Designing a minibinder against a Greek key crystallin domain

How can a small helical protein grip a surface that mixes exposed aromatic rings, strand backbone and positive charges? Each calls for different chemistry, and all lie close together at this site on the beta/gamma crystallin 'Greek key' domain-containing protein from Sphingomonadales. Every structure and binding outcome here was predicted by a model, and none was measured in the laboratory.

The target sequence: MNGSIRVLAAAAVLATGTAAPLPMIGAAPAVAQASTCYRTFWPSGREVEIEACEYNQGTSGFTILRNTSRRDMHVCWTFHYGNGREFKGCNFRIRAGEEARSSCSSCNRRNGGGLTRVTWRTVKPST

The starting binder, 69 residues long: SIDDYPESEQKLYRELTKVITELFEKGEFPNKEVYRIALKELGGLADNEDDFEYIFQDVYSEAFEKEFA

This is the structural model for those sequences.
């Protein structure tokens, strides 16, 4: 049940392939510099986390929402950027142990850089 | 809000609102499935998938909060 293997390379091919651009798929770029994850954000109960990542020298970005709890979770958040811009998001149900990736590459461009803060509007178990 | 978008993106915003609202009325809520359906129906209205995803996330979150507030 609690296999603590630090190799968390989920080879999750994005099942939403029609929606997901392919910035994280190992097309010929040097793998070590394909993306950099620079901050992780948690609500007070730490049921979930959002990890902020960027590539193309910060001009493109994505986030990874992870459910680190044992329950399916219903979450809404607000992303805050260094220029004061905000961008809201929700996930209806993220299953226990699941990740949900966002390929919001335009978020950094449209909002003037990477995330500086996340505020959590809703964090509760899904029913 | 729609007012935050240039005129060229506002049609996509309106169409996403309609599709997402209709899906919620039918009980289809999970992000992945709603996104897949919306992209298939409306993806051609965006210049690229990244811009589509941005507007989708904004509209989905607004509709979601109205539905589940």
């Amino acid at each position: 049940m609690n296999g603590s293997i630090r190799v968390l390379a989920a080879a999750a091919v994005l099942a939403t392939g029609t929606a997901a651009p392919l910035p994280m798929i190992g097309a010929a770029p040097a793998v070590a510099q394909a993306s950099t994850c620079y901050r992780t954000f948690w609500p007070s109960g730490r049921e979930v986390e959002i990890e902020a990542c960027e590539y193309n020298q910060g001009t493109s970005g994505f986030t990874i929402l992870r459910n680190t709890s044992r329950r399916d979770m219903h979450v809404c958040w607000t992303f805050h950027y260094g220029n004061g811009r905000e961008f809201k998001g929700c996930n209806f149900r993220i299953r226990a142990g699941e990740e949900a990736r966002s390929s919001c590459s335009s978020c950094n461009r449209r909002n003037g850089g990477g995330l500086t803060r996340v505020t959590w509007r809703t964090v509760k178990p899904s029913t | 809000s729609i007012d935050d978008y240039p005129e060229s993106e506002q049609k996509l915003y309106r169409e996403l609102t309609k599709v997402i609202t209709e899906l919620f009325e039918k009980g289809e809520f999970p992000n992945k499935e709603v996104y897949r359906i919306a992209l298939k129906e409306l993806g051609g209205l965006a210049d690229n998938e990244d811009d589509f995803e941005y507007i989708f996330q904004d509209v989905y979150s607004e509709a979601f909060e109205k539905e589940f507030a």

The binder's third helix lay across target strands bearing F87 and C90, while a binder loop met target F92. Acidic side chains paired with target R109, R110 and R121. Each design made one mutation in the template, meaning the best design so far.

1. D58S, in the third helix, was predicted to destabilize the complex severely. The aspartate had rested against target F87, and with serine no reliable binding pose emerged. Serine may have been too small to cover that ring, and the starting design remained the template.

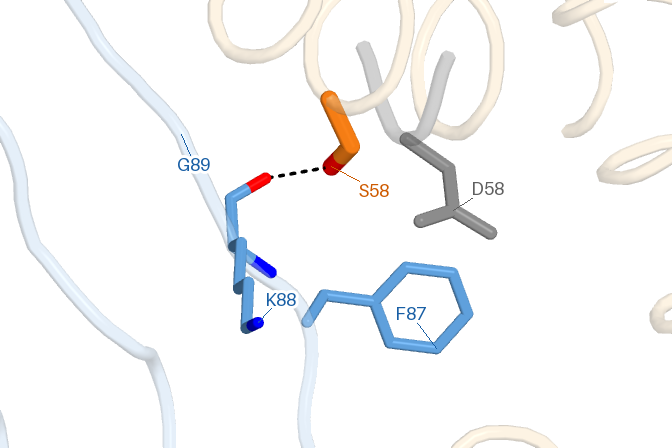
D58S beside target F87, K88 and G89, with the old side chain gray, the new one orange and target residues blue. These views use one predicted model apiece and draw its polar contacts as dashes; only those that persist from model to model count as bonds in the text.

2. For E41K, in the second helix, the predicted effect was positive. Neither glutamate nor lysine made a lasting contact with the target, so the contacts did not explain why reversing this charge helped. The design became the template, carrying K41 forward.

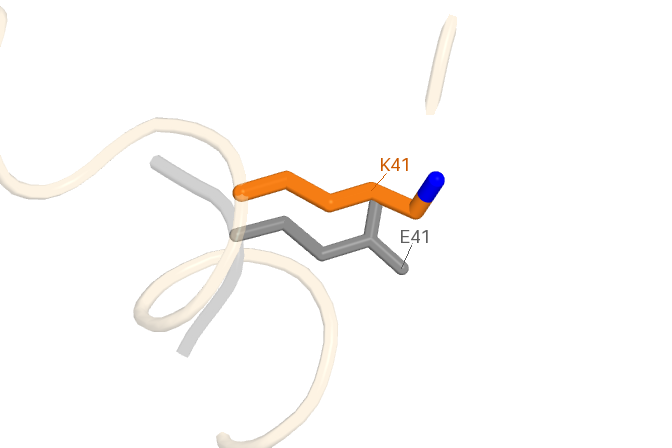
E41K, with no target residue near enough to draw.

3. E65Q, late in the third helix, had a strongly negative predicted effect. The glutamate had lain against target C76 and C90 and formed a salt bridge with R121. Glutamine, similar in shape but neutral, left the binder's placement uncertain, suggesting that the charge mattered.

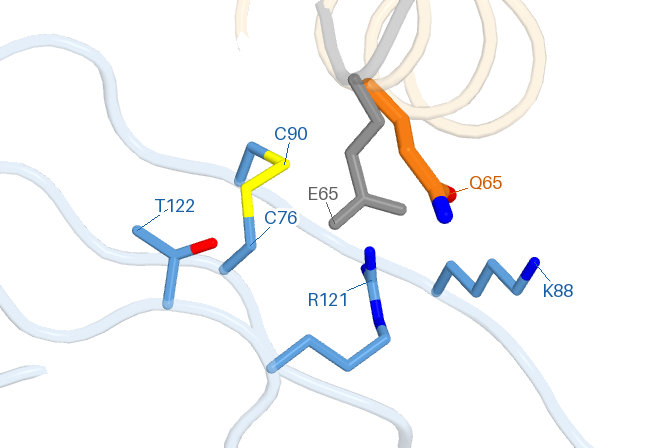
E65Q overlaid on the template pose, near target C76, C90 and R121.

4. E65G was also predicted to destabilize the complex greatly. Glycine removed the side chain that had reached the target's two cysteines and R121, and no dependable pose remained. Its flexible backbone may have weakened the helix as well.

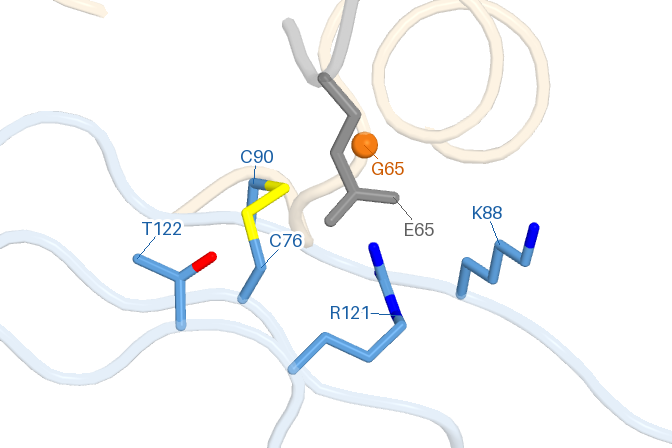
E65G overlaid on the template pose, near target C76, C90 and R121.

5. With E53Y, early in the third helix, the predicted effect was sharply negative. Glutamate had only grazed target S103 and C104. Tyrosine settled against C104, but the binder shifted: its F29 and P30 left target F92, and its N31 lost a hydrogen bond to the backbone of target C90. Making room for the ring apparently cost contacts elsewhere.

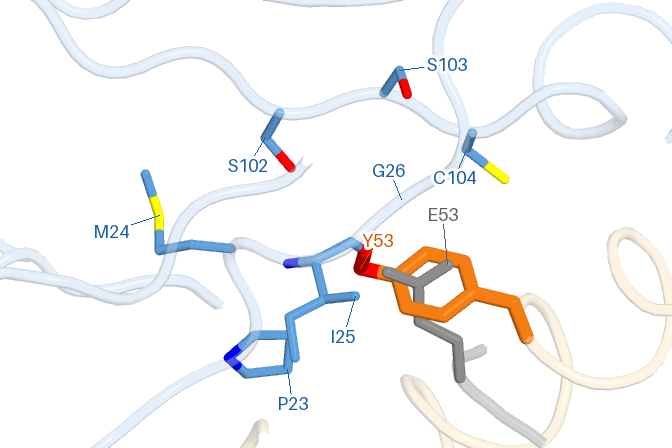
E53Y among target I25, G26, S103 and C104.

6. D58N was predicted to stabilize the complex. Asparagine kept the contact with target F87 and added a hydrogen bond to the backbone of target K88, plausibly because an amide can donate a hydrogen where a carboxylate cannot. The backbone of binder F68 also gained a hydrogen bond to target K124. The template now carried E41K+D58N.

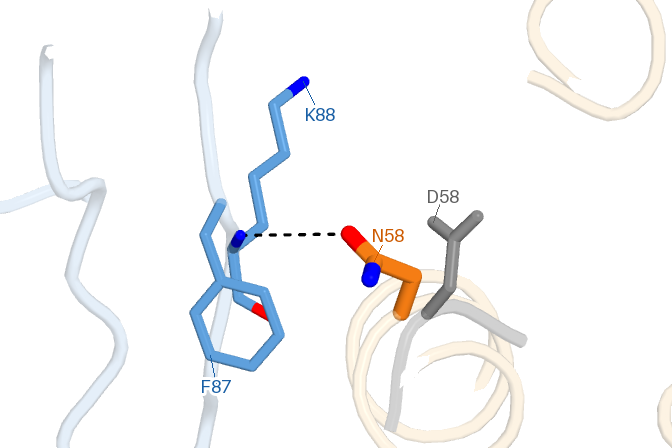
D58N beside target F87 and K88.

7. D50E, at the start of the third helix, had a large negative predicted effect. Aspartate had sat against target S105, whereas glutamate gave no trustworthy pose. Since the charge was unchanged, the extra length may have been the problem.

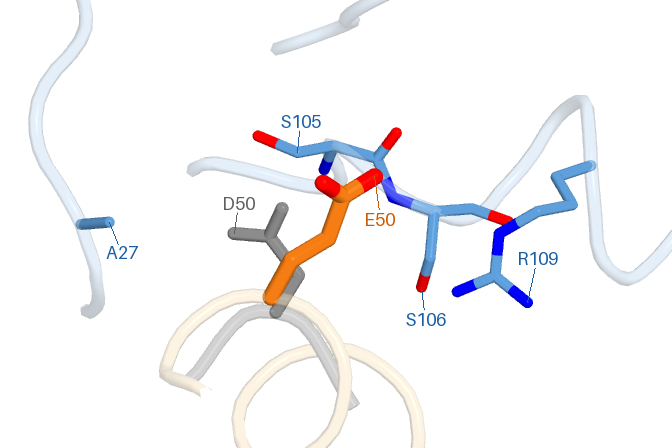
D50E overlaid on the template pose, near target S105, S106 and R109.

8. Y5N, in the binder's opening loop, was predicted to destabilize the complex badly. Tyrosine had merely brushed target R110, yet without it the binder could not be placed reliably. So slight a contact did not explain the result, though the ring might have supported the binder's own fold.

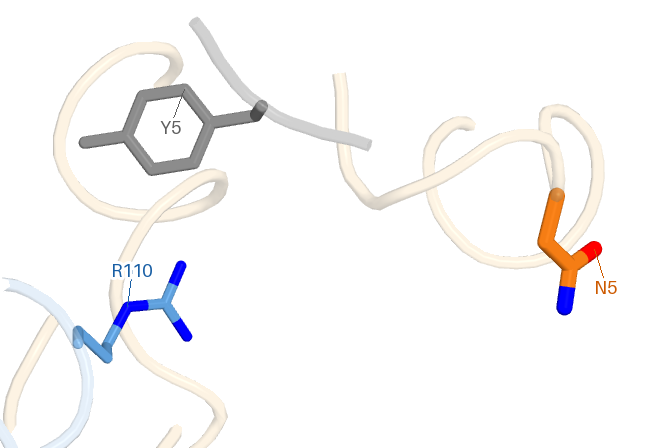
Y5N overlaid on the template pose, near target R110.

9. The predicted effect of F64M, in the third helix, was strongly negative. Phenylalanine had nestled among target H74, C76, C90, N91 and F92, and methionine failed to retain C76 and N91. Binder E65 also lost its contact with C76, while binder D50 traded packing on target S105 for a hydrogen bond. A flexible chain probably filled this patch less well than a broad ring.

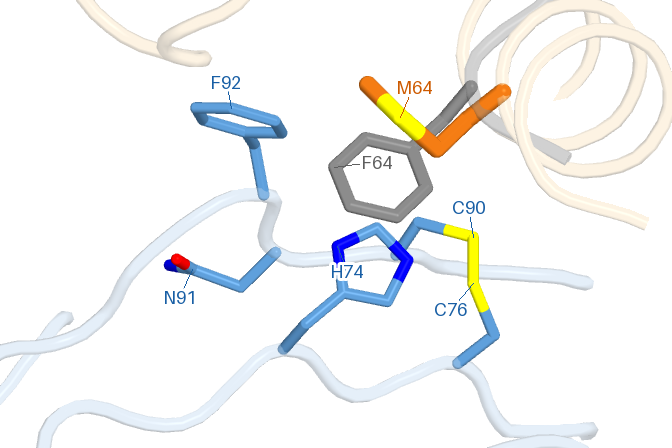
F64M among target H74, C76, C90, N91 and F92.

10. F56V, midway along the same helix, was predicted to destabilize the complex greatly. Phenylalanine had made a hydrophobic contact with I25 in a target loop, and valine yielded no convincing pose. Valine is shorter and less suited to helices, and either property could have contributed.

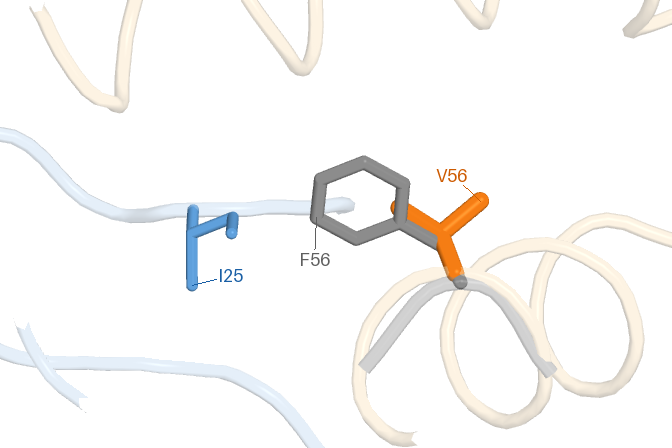
F56V overlaid on the template pose, near target I25.

11. For D50K, the predicted effect was large and negative. Where aspartate had met target S105, lysine left the pose unresolved. Repulsion from nearby target R109 was possible, but glutamate had also fared poorly, so a need for a short side chain fitted both results better.

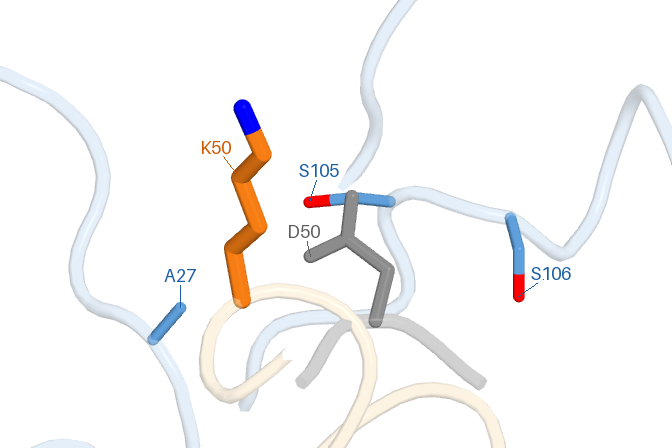
D50K overlaid on the template pose, near target A27, S105 and S106.

12. Y54N, in the third helix, was predicted to destabilize the complex severely. Tyrosine had touched target F87, C104, C107, R110 and N111, and had hydrogen bonded to N111. With asparagine there was no credible pose, presumably because a small amide could supply neither the ring's surface nor its reach.

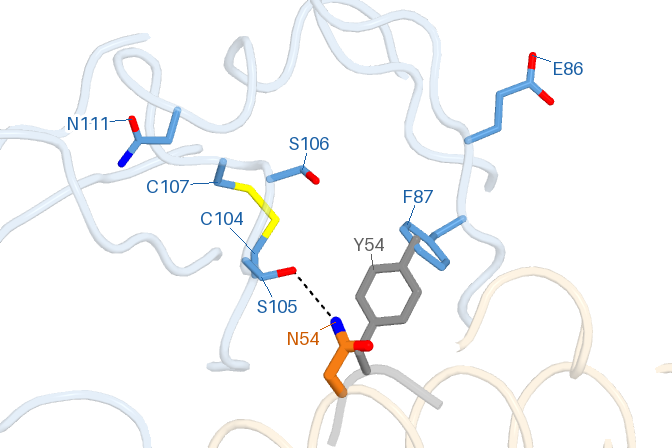
Y54N among target F87, C104, C107 and N111.

13. N58Q had an essentially neutral predicted effect. Like asparagine, glutamine leaned on target F87 and hydrogen bonded to the backbone of K88. The amide group therefore seemed to matter more than one extra carbon, and the template kept N58.

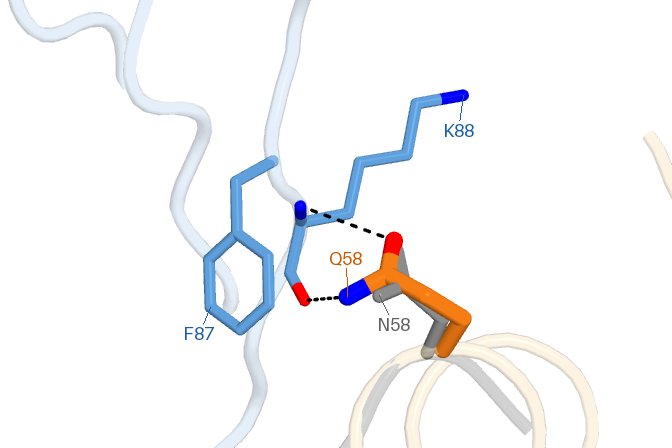
N58Q beside target F87 and K88.

14. One position earlier, Q57D was predicted to destabilize the complex heavily. Glutamine had contacted target F87 while hydrogen bonding to the backbone of S103. Aspartate gave no reliable pose, perhaps because it was too short to span both and could not donate a hydrogen bond.

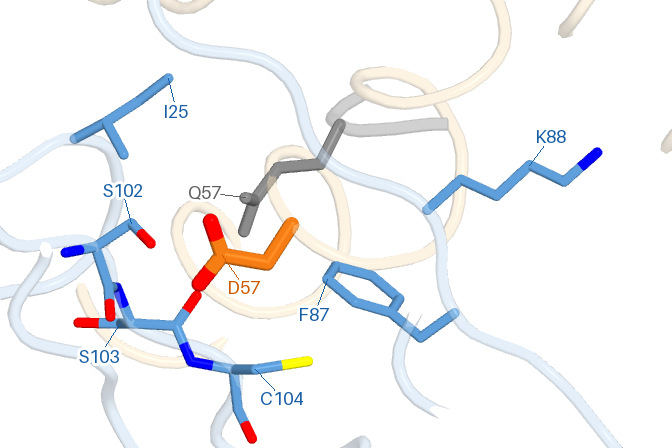
Q57D overlaid on the template pose, near target F87, S102 and S103.

15. The predicted effect of Q57S was also strongly negative. Serine still touched target F87 but lost the bond to the S103 backbone, and binder D51 lost its salt bridge with target R109. Together with the aspartate result, this suggested that polarity was not enough without glutamine's reach.

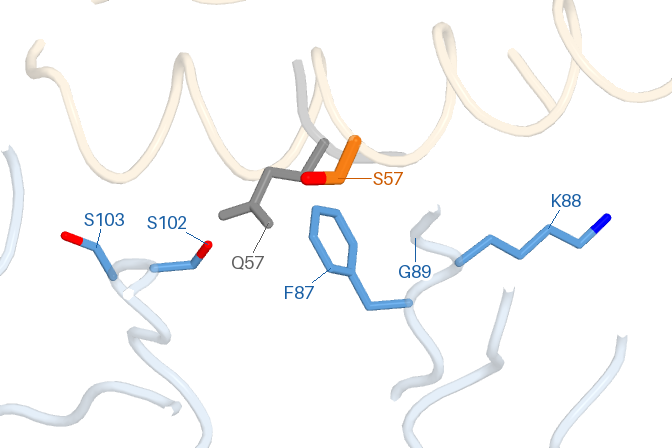
Q57S among target F87, K88 and S103.

16. Y60F, further along the third helix, was predicted to destabilize the complex sharply. Tyrosine had lain on target C90, and removing just its hydroxyl left the binder without a dependable pose. No hydrogen bond from that hydroxyl to the target had been seen, so the contacts left this unexplained.

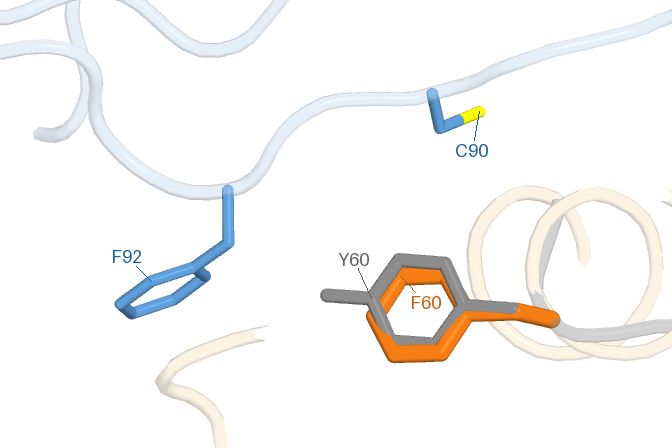
Y60F overlaid on the template pose, near target C90 and F92.

17. E65D had a large negative predicted effect. In this template, glutamate touched target C76 and formed its salt bridge with R121. Aspartate kept the charge but produced no convincing pose. Taken with glutamine and glycine, it implied that the position needed both charge and length.

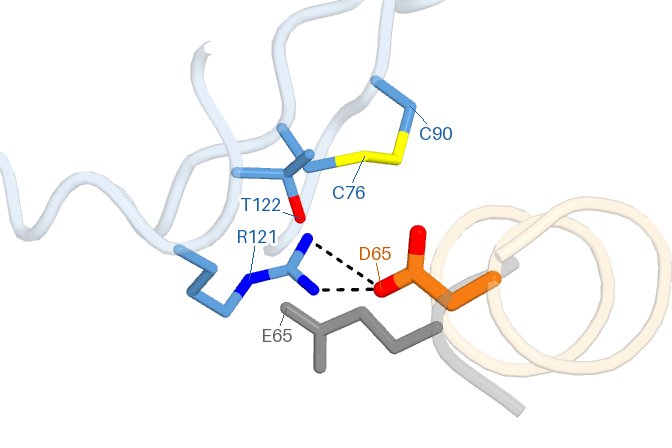
E65D among target C76, C90, R121 and T122.

18. E53I was predicted to destabilize the complex greatly. By now the glutamate lay against target G26 and S103 and hydrogen bonded to the S103 backbone. Isoleucine's side chain could make no such bond, and the pose became uncertain. As with tyrosine, a bulky, less polar group seemed to suit this spot poorly.

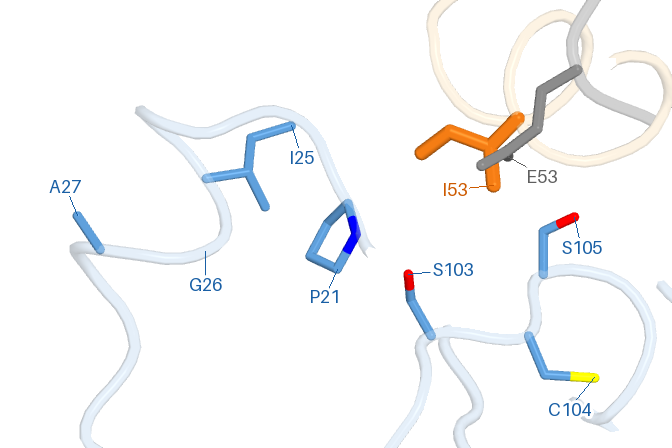
E53I among target I25, G26, S103 and C104.

19. For P30E, in the loop before the second helix, the predicted effect was strongly negative. Glutamate kept proline's contact with target F92 and added a salt bridge with R93. Binder D50 moved from target S105 to S106 and gained a salt bridge with R109. However, binder N31 lost its contact with target N91 and its hydrogen bond to the F92 backbone. Proline's rigidity may have held N31 in place, a role the new ion pairs did not make up for.

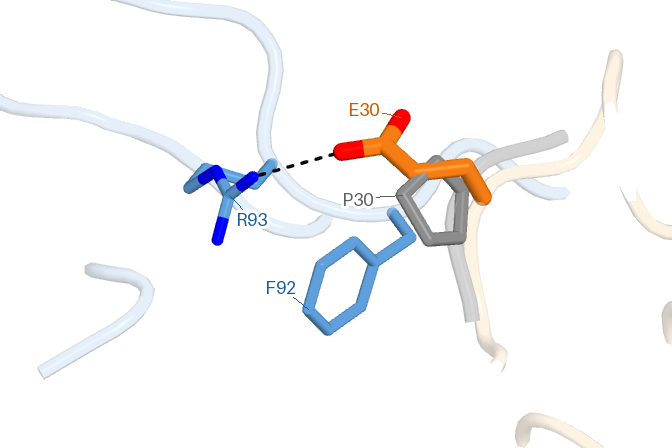
P30E beside target F92 and R93.

The best design was E41K+D58N, predicted to form a far more stable complex than the starting binder, with a confidently modelled interface.

Its sequence: SIDDYPESEQKLYRELTKVITELFEKGEFPNKEVYRIALKKLGGLADNEDDFEYIFQNVYSEAFEKEFA

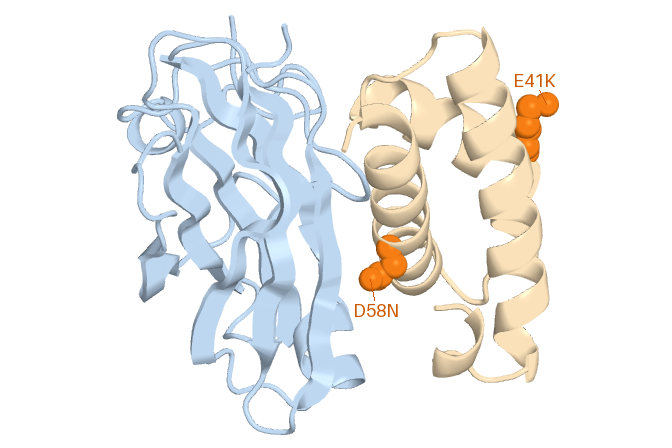
The final complex, with the target pale blue, the binder pale orange and the side chains changed by E41K+D58N as orange spheres.

So what did this target want? The predictions favored an interface carried by the binder's third helix, with large aromatic side chains: Y54 between target F87 and N111, F56 on target I25, Y60 on target C90, and F64 in the patch around target H74 and F92. Between those rings, they favored amides that bonded to target backbone, with glutamine at 57 for S103 and asparagine or glutamine at 58 for K88.

The preferred acids were specific in length: aspartate at 50 beside target S105, and glutamate at 65 for target R121. Glutamate also beat bulkier residues at 53. Binder E9 and D51 paired with target arginines, although neither was varied. Outside the third helix, the predictions favored binder P30 beside the backbone-binding N31, along with K41 and Y5 for reasons the contacts did not reveal.

They argued against trimming the aromatic residues, even by a hydroxyl, against shortening position 57 or putting serine at 58, and against treating aspartate and glutamate as interchangeable. Nor did they reward new salt bridges gained at the expense of the loop's hold on target backbone.